The target is a Cache domain-containing protein from Pseudomonadota: MGTPEEAQAMSQKAAALVNEKGEEAFGVFAAKDGGFIEKDLYVFCMDLEGNMLSHAVKPDLVGKNLKDFNKYGDHLFQDMIKVASDSGEGWVDYKWPYPGSDEVKDKTSYIIKNDKGFFCGVGAYK

The starting nanobody, numbered sequentially along its chain, is: QVQLQESGGGLVQTGGSLRLSCKASGRTSSIILVAWSRQAPGKQREFVASILIKLGITYYSGSVKGRFTVSRDNAKETVYLQMNDLKPEDSAVYYCAAFAFVTGGGDTRIRRYWGRGTQVTVSS

Folding the sequences together gives this model.
């Protein structure tokens, strides 16, 4: 399993790529050999209104507004939007299904707002 | 600002095909992603398919993968949804949404724009 330190490093690398390439980074994040899918680490991106822009594991979320998503007991994307808006970056703890499974596990993601006006995150399961 | 107009909906029999169009106007060069969604009566709006405009990379929901194809014609500012092997459960109002960069007050944001929707009805 990926560690929080590995998740933060990948999140920083993802933010740098978005700052360089804009939305072209989404193709790299989705690619099996793009350097952004390792172990259970992957990149997701969301705008500040809660619209999913990129998700390497659940691409069917792309285009949905998830701001009020609370299936697992809290408003995790509101927390992420707040961190991105207030601090620019930081950790958010939440519950999320493990890749390839219906098992919901504790997860922590490092969220970074980029200079294109949205944020991306990479999370580690606990 | 971006405006979207869907067209191409209609009545079709099970097993038939339709092609939907999503024509964009306004500041179309700022569009990064177009997504198709659908909403049947009494159900929540659900994702169907999407395309990254610049790269041409496409994504599909599991329920339509292999039957639907999203594509783009950037010269016409149009995204298409080709729907084959249609089933009664595909009946819905289909919406396109565009996600575009917007600059205001010295800040860059992404904003979502919706079309008005087009009805697809698949009869038995």
């Amino acid at each position: 399993m990926g560690t929080p330190e590995e998740a933060q490093a990948m999140s920083q690398k993802a933010a740098a790529l978005v700052n360089e390439k804009g939305e072209e980074a989404f193709g790299v994040f989705a690619a099996k050999d793009g350097g952004f899918i390792e172990k259970d680490l992957y990149v997701f991106c969301m705008d500040l209104e809660g619209n999913m822009l990129s998700h390497a594991v659940k691409p069917d979320l792309v285009g949905k507004n998830l701001k009020d998503f609370n299936k697992y007991g809290d408003h995790l994307f509101q927390d992420m939007i707040k961190v991105a808006s207030d601090s620019g970056e930081g950790w958010v703890d939440y519950k999320w299904p493990y890749p390839g499974s219906d098992e919901v596990k504790d997860k922590t993601s490092y969220i970074i707002k980029n200079d294109k006006g949205f944020f991306c995150g990479v999370g580690a399961y606990k | 600002q971006v405006q979207l107009q869907e067209s191409g909906g209609g009545l079709v029999q099970t097993g038939g095909s339709l092609r939907l169009s999503c024509k964009a106007s306004g500041r179309t060069s700022s569009i990064i992603l177009v997504a198709w969604s659908r909403q049947a009566p009494g159900k929540q709006r659900e994702f169907v398919a999407s395309i990254l405009i610049k790269l041409g990379i496409t994504y599909y929901s599991g329920s339509v993968k292999g039957r639907f194809t999203v594509s783009r014609d950037n010269a016409k500012e149009t995204v298409y949804l080709q729907m084959n092997d249609l089933k009664p459960e595909d009946s819905a109002v289909y919406y396109c949404a565009a996600f575009a960069f917007v600059t205001g007050g010295g800040d860059t944001r992404i904003r979502r724009y919706w079309g008005r929707g087009t009805q697809v009805t698949v009869s038995s």

Every structure and outcome here reflects a computed view of the interface, and none comes from a lab measurement.

In the computational model, does the binder swap R112L tighten or loosen the complex? It loosens it, so the starting design remains the running best. R112, in CDR3, lies against the target's N51 and hydrogen-bonds to it. Leucine's side chain cannot make that bond, which may be why the mutant has no reliable placement.

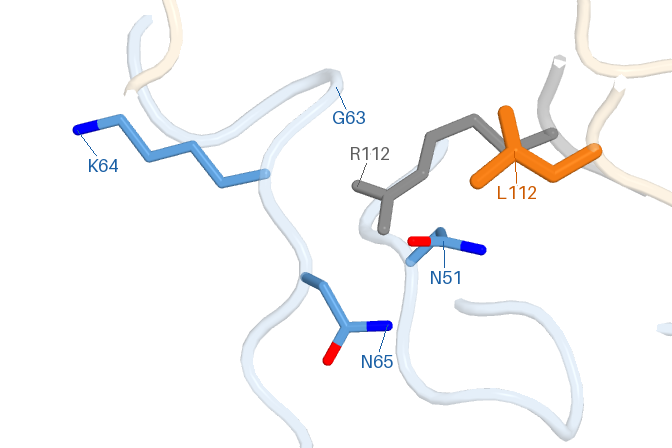
R112L is shown with the old side chain in gray, the new one in orange, and target residues N51, G63, K64 and N65 in blue. Each close-up shows one of several predicted models, with close polar atoms joined by dashes; the text counts only contacts that most of the models share.

Is S50N with L55F predicted to make a better, worse or equivalent binder? A far worse one. In CDR2, S50 grazes the target's V62 and L55 rests on its E24. The mutant cannot be positioned with confidence. A rigid ring may fit poorly at 55, but either swap could be responsible.

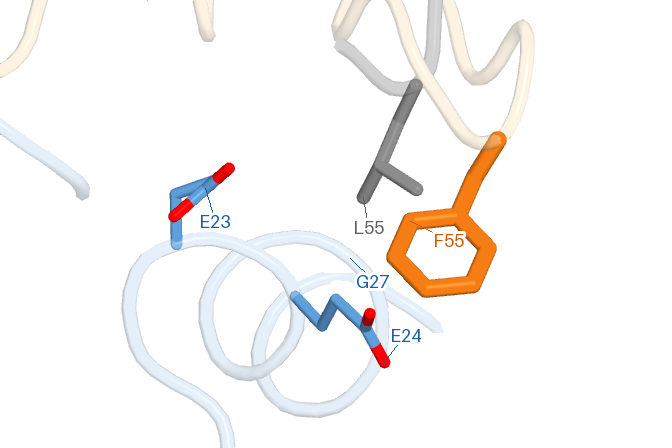
L55F is shown with target residues E23, E24 and G27.

Do F101Y and R112K leave predicted binding better or worse than the running best? Far better, and both are carried forward. Y101, in CDR3, keeps the contact with the target's K116 and now also presses against its E23 and hydrogen-bonds to it, as a hydroxyl can with a carboxylate. K112 retains the hydrogen bond to the target's N51 but loses the packing. Their shares of the gain cannot be separated.

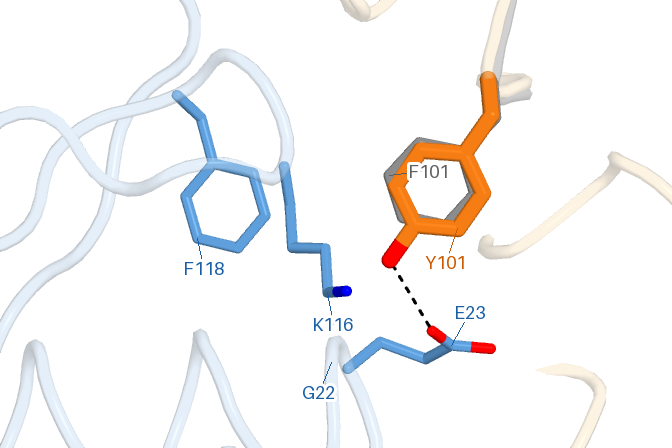
F101Y is shown with target residues G22, E23, K116 and F118.

Do Y59G and Y101F tighten or loosen the modelled complex? They tighten it, giving a running best that differs from the start by Y59G and R112K. Y59, in CDR2, lies against the target's P59 and V62, whereas glycine only brushes P59 and D60. The restored F101 gives up the hydrogen bond but touches the target's E23, K116 and F118.

Elsewhere, binder residues L52, K54 and L55 gain contacts with the target's V62, E23 and F26, respectively. K54 and L55 leave the target's E24, and the binder's F47 leaves D60. Removing the ring at 59 may let CDR2 settle differently, though neither swap is tested alone.

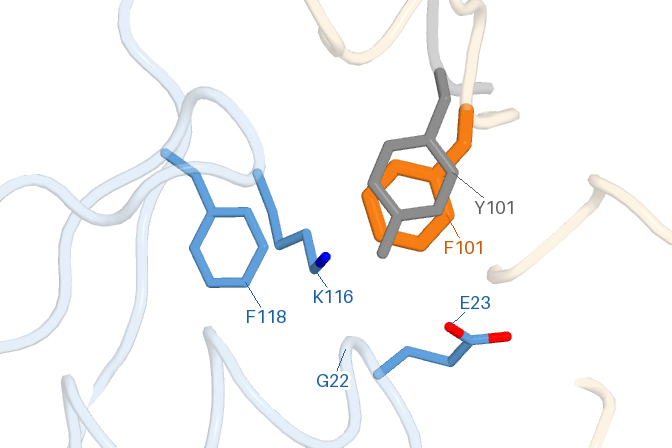
Y101F is shown with target residues G22, E23, K116 and F118.

How does L55V with G59Y rate in the prediction: better, worse or equivalent? Far worse. The binder's L55 sits against F26 and G27 on a target helix, and the mutant finds no dependable binding position. Valine may be too short to cover that patch, although the returning tyrosine could also contribute.

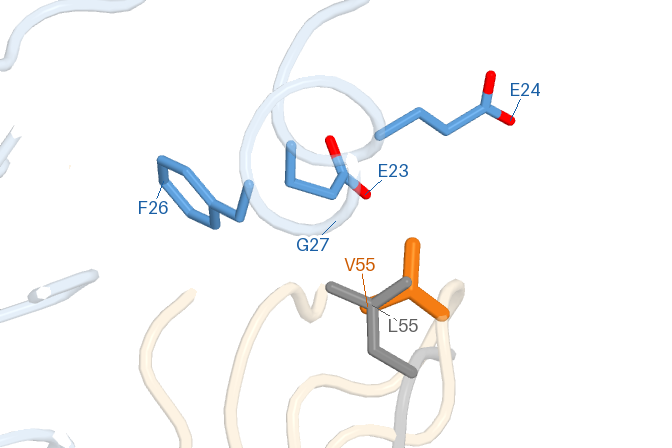
L55V is shown with target residues E23, E24, F26 and G27.

Is T108Y expected to bind better or worse than the running best? Far worse. Both threonine and tyrosine at this CDR3 position lean on the target's K116, so the contacts do not explain the drop. A large ring may be hard for the loop to accommodate.

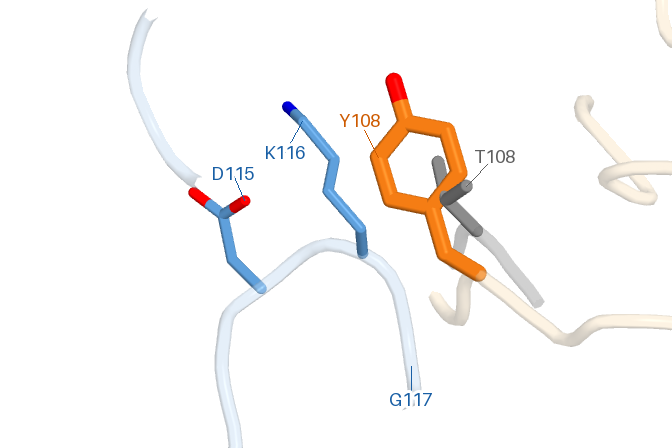
T108Y is shown with target residues D115, K116 and G117.

In the model, do S50Y and G59Y tighten or loosen the complex? Neither; it is about as tight as before, and the running best stays. Y50 trades serine's hydrogen bond to the backbone of the target's V62 for packing against P59 and V62, while Y59 also meets P59. The binder regains contacts with the target's E24 and D60, but its F47 loses G63 and K64, and its L52 loses V62. The gains and losses plausibly cancel.

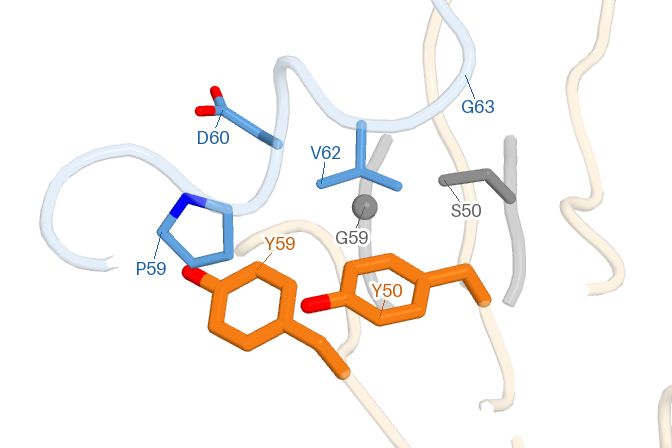
S50Y and G59Y are shown with target residues P59, D60, V62 and G63.

Does T108K with I110M give a better, worse or equivalent predicted binder? A much worse one. Beforehand, T108 touches the target's K116, and I110, also in CDR3, nestles against the target's hydrophobic L53 and F118. Afterwards, the binder's placement is uncertain. Lysine might repel K116, or flexible methionine might fill the patch less well than isoleucine.

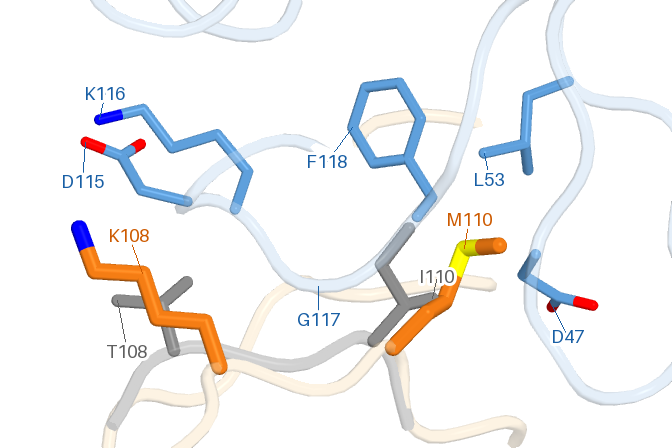
I110M and T108K are shown with target residues D47, L53, K116 and F118.

Does I32K leave computed binding better or worse than the running best? Far worse. I32, in CDR1, rests against the target's E23. Lysine could in principle pair with that glutamate, yet no trustworthy arrangement emerges. Isoleucine's nonpolar shape may matter more here than an opposite charge.

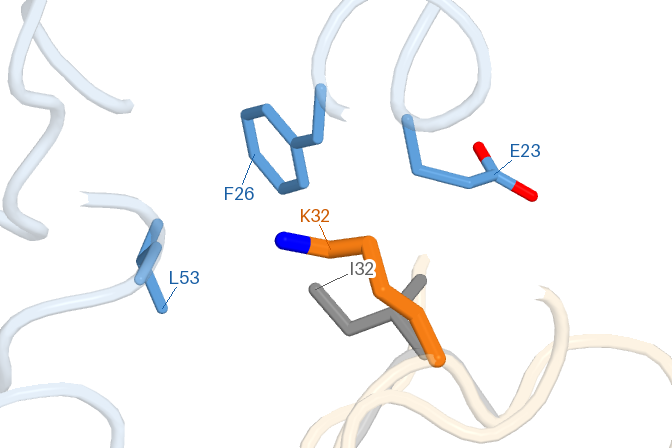
I32K is shown with target residues E23, F26 and L53.

Do F99A and I110L make the predicted complex tighter or looser? Much looser. In CDR3, F99 lies on the target's N51 and I110 on its L53 and F118, but the mutant's contacts cannot be assigned reliably. Alanine removes an entire ring and leucine moves a branch point, so either could disturb the fit against these target strands.

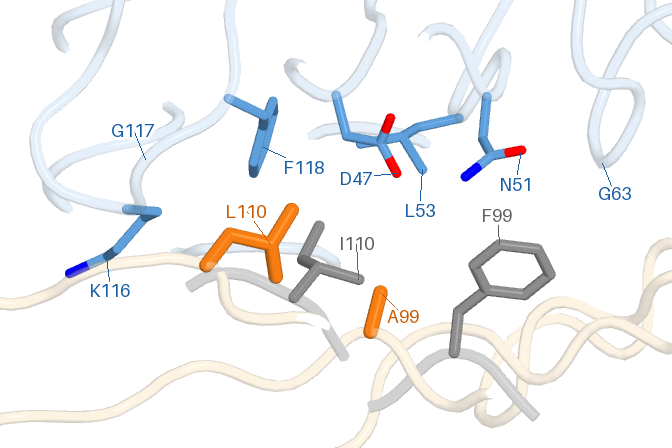
I110L and F99A are shown with target residues D47, N51, L53 and F118.

Is L55I a better, worse or equivalent binder in the model? Better, and it becomes the running best, keeping Y59G and R112K. Isoleucine touches the target's F26 and G27 just as leucine does, so the contacts alone do not account for the gain. Perhaps branching nearer the backbone suits this helix surface while retaining reach that valine lacks.

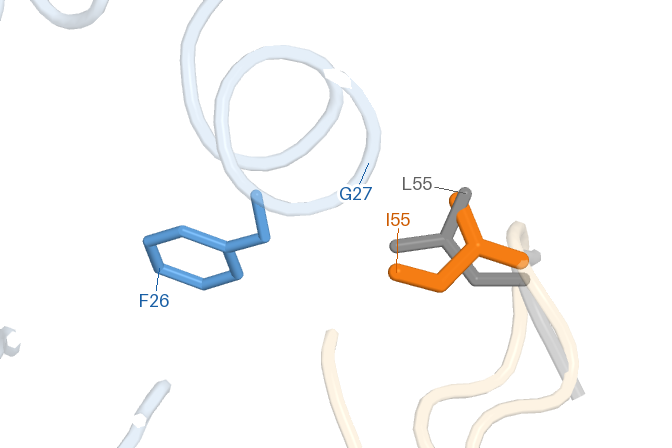
L55I is shown with target residues F26 and G27.

With I31Y and T108W, is binding predicted to be better or worse than the running best? Far worse. Binder position 31, in CDR1, only skims the target's E23 before and after, and position 108 stays against its K116. These contacts offer no explanation. The result echoes T108Y and suggests trouble with large rings at 108, though I31Y may share the blame.

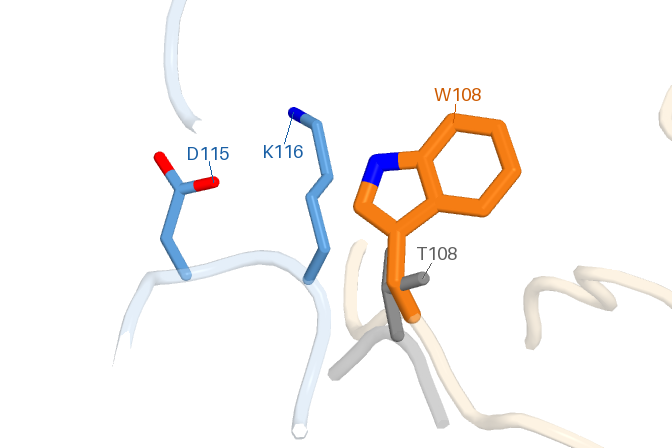
T108W is shown with target residues D115 and K116.

Do L33V and I110D tighten or loosen the computed complex? They loosen it greatly. L33, in CDR1, touches the target's L53 and V62, while I110 meets its D47, L53 and F118. The mutant has no well-defined placement. Aspartate would bring a negative charge to a largely hydrophobic patch beside the acidic D47, and valine would shorten the reach at 33. Either could be costly.

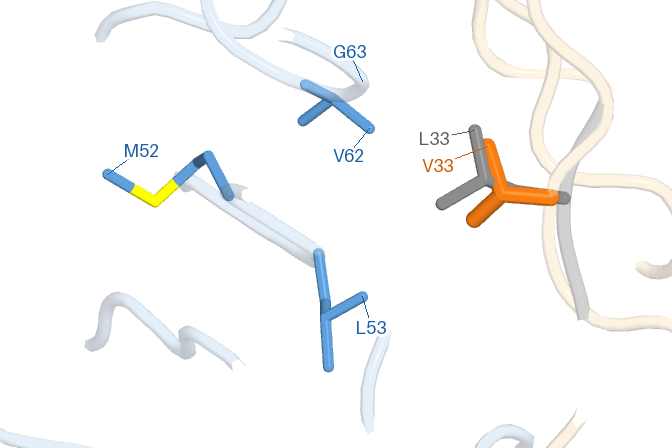
L33V is laid onto the earlier design's pose, with target residues M52, L53, V62 and G63.

Should L52R with F99S be a better, worse or equivalent binder, going by the prediction? Far worse. L52, in CDR2, contacts the target's F26 and V62, and F99 covers its N51. Where the mutant sits is unclear. A charge between nonpolar residues and the loss of an aromatic ring are both plausible causes.

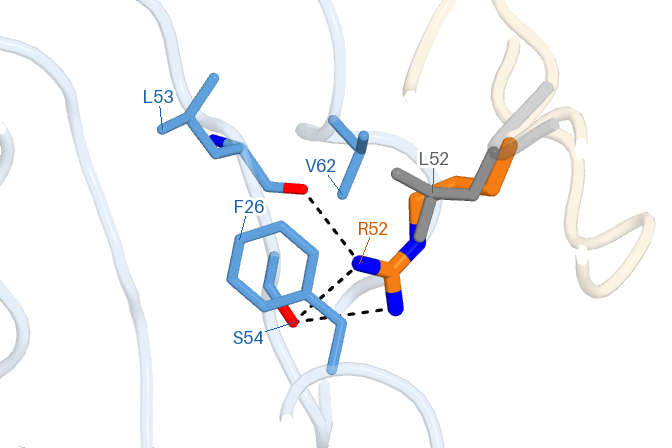
L52R is shown with target residues F26, L53, S54 and V62.

Do G59N and K112H leave modelled binding better or worse than the running best? Far worse. In the running best, G59 only grazes the target's P59 and D60, and K112 scarcely reaches its N51. Such light contacts do little to explain why the mutant cannot be placed reliably. Glycine's backbone freedom or lysine's positive charge may matter.

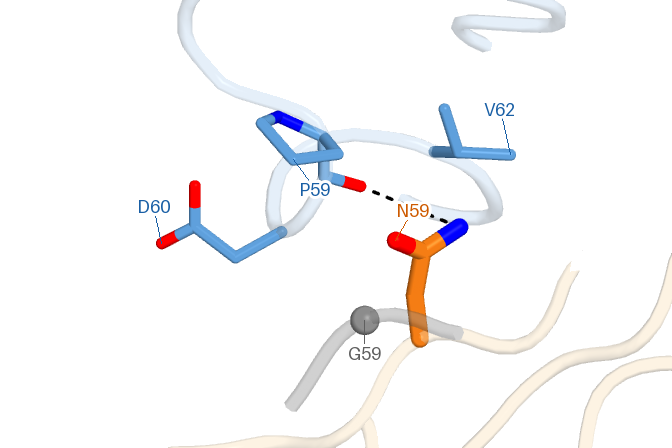
G59N is shown with target residues P59, D60 and V62.

Which design comes out best overall? The one carrying L55I, Y59G and R112K, which has a confidently modelled interface and is predicted to bind far better than the start: QVQLQESGGGLVQTGGSLRLSCKASGRTSSIILVAWSRQAPGKQREFVASILIKIGITGYSGSVKGRFTVSRDNAKETVYLQMNDLKPEDSAVYYCAAFAFVTGGGDTRIRKYWGRGTQVTVSS

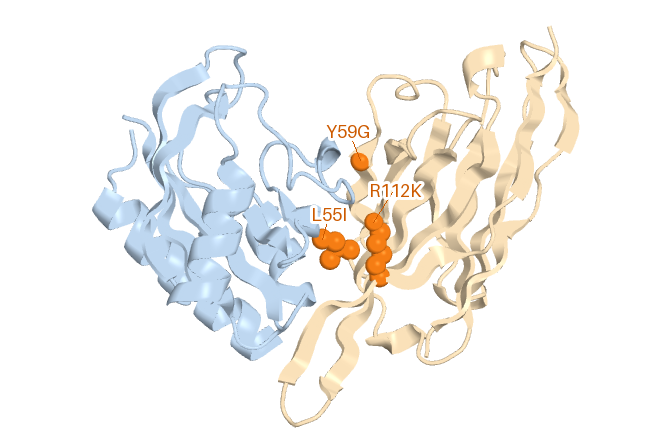
The whole final complex is shown with the target in pale blue, the binder in pale orange, and the side chains that differ from the start as orange spheres.

What does this target want from a binder? The predictions favor closely fitted hydrophobic side chains. The binder's L33, L52 and I110 cover the target's F26, L53, V62 and F118, and its framework F47 lies along the target's V62 to K64 loop. At binder position 55, against the target's F26 and G27, isoleucine is preferred to leucine. The binder's I32 meets the target's E23, its F99 meets N51, and its F101 and T108 meet K116.

Polar contacts complete the modelled interface. The binder's K54 and K65 form salt bridges with the target's E23 and D60, its S50 hydrogen-bonds to the backbone of V62, and its Y60 makes a backbone hydrogen bond to D60. Glycine at 59 and lysine at 112 are favored together, though neither is a major contact or is tested alone.

The predictions argue most directly against lysine at 32, tyrosine at 108 and leucine at 112. With less certainty, because those swaps come in pairs, they also discourage shrinking positions 33, 55 or 99, replacing I110, and putting charge on the hydrophobic patches.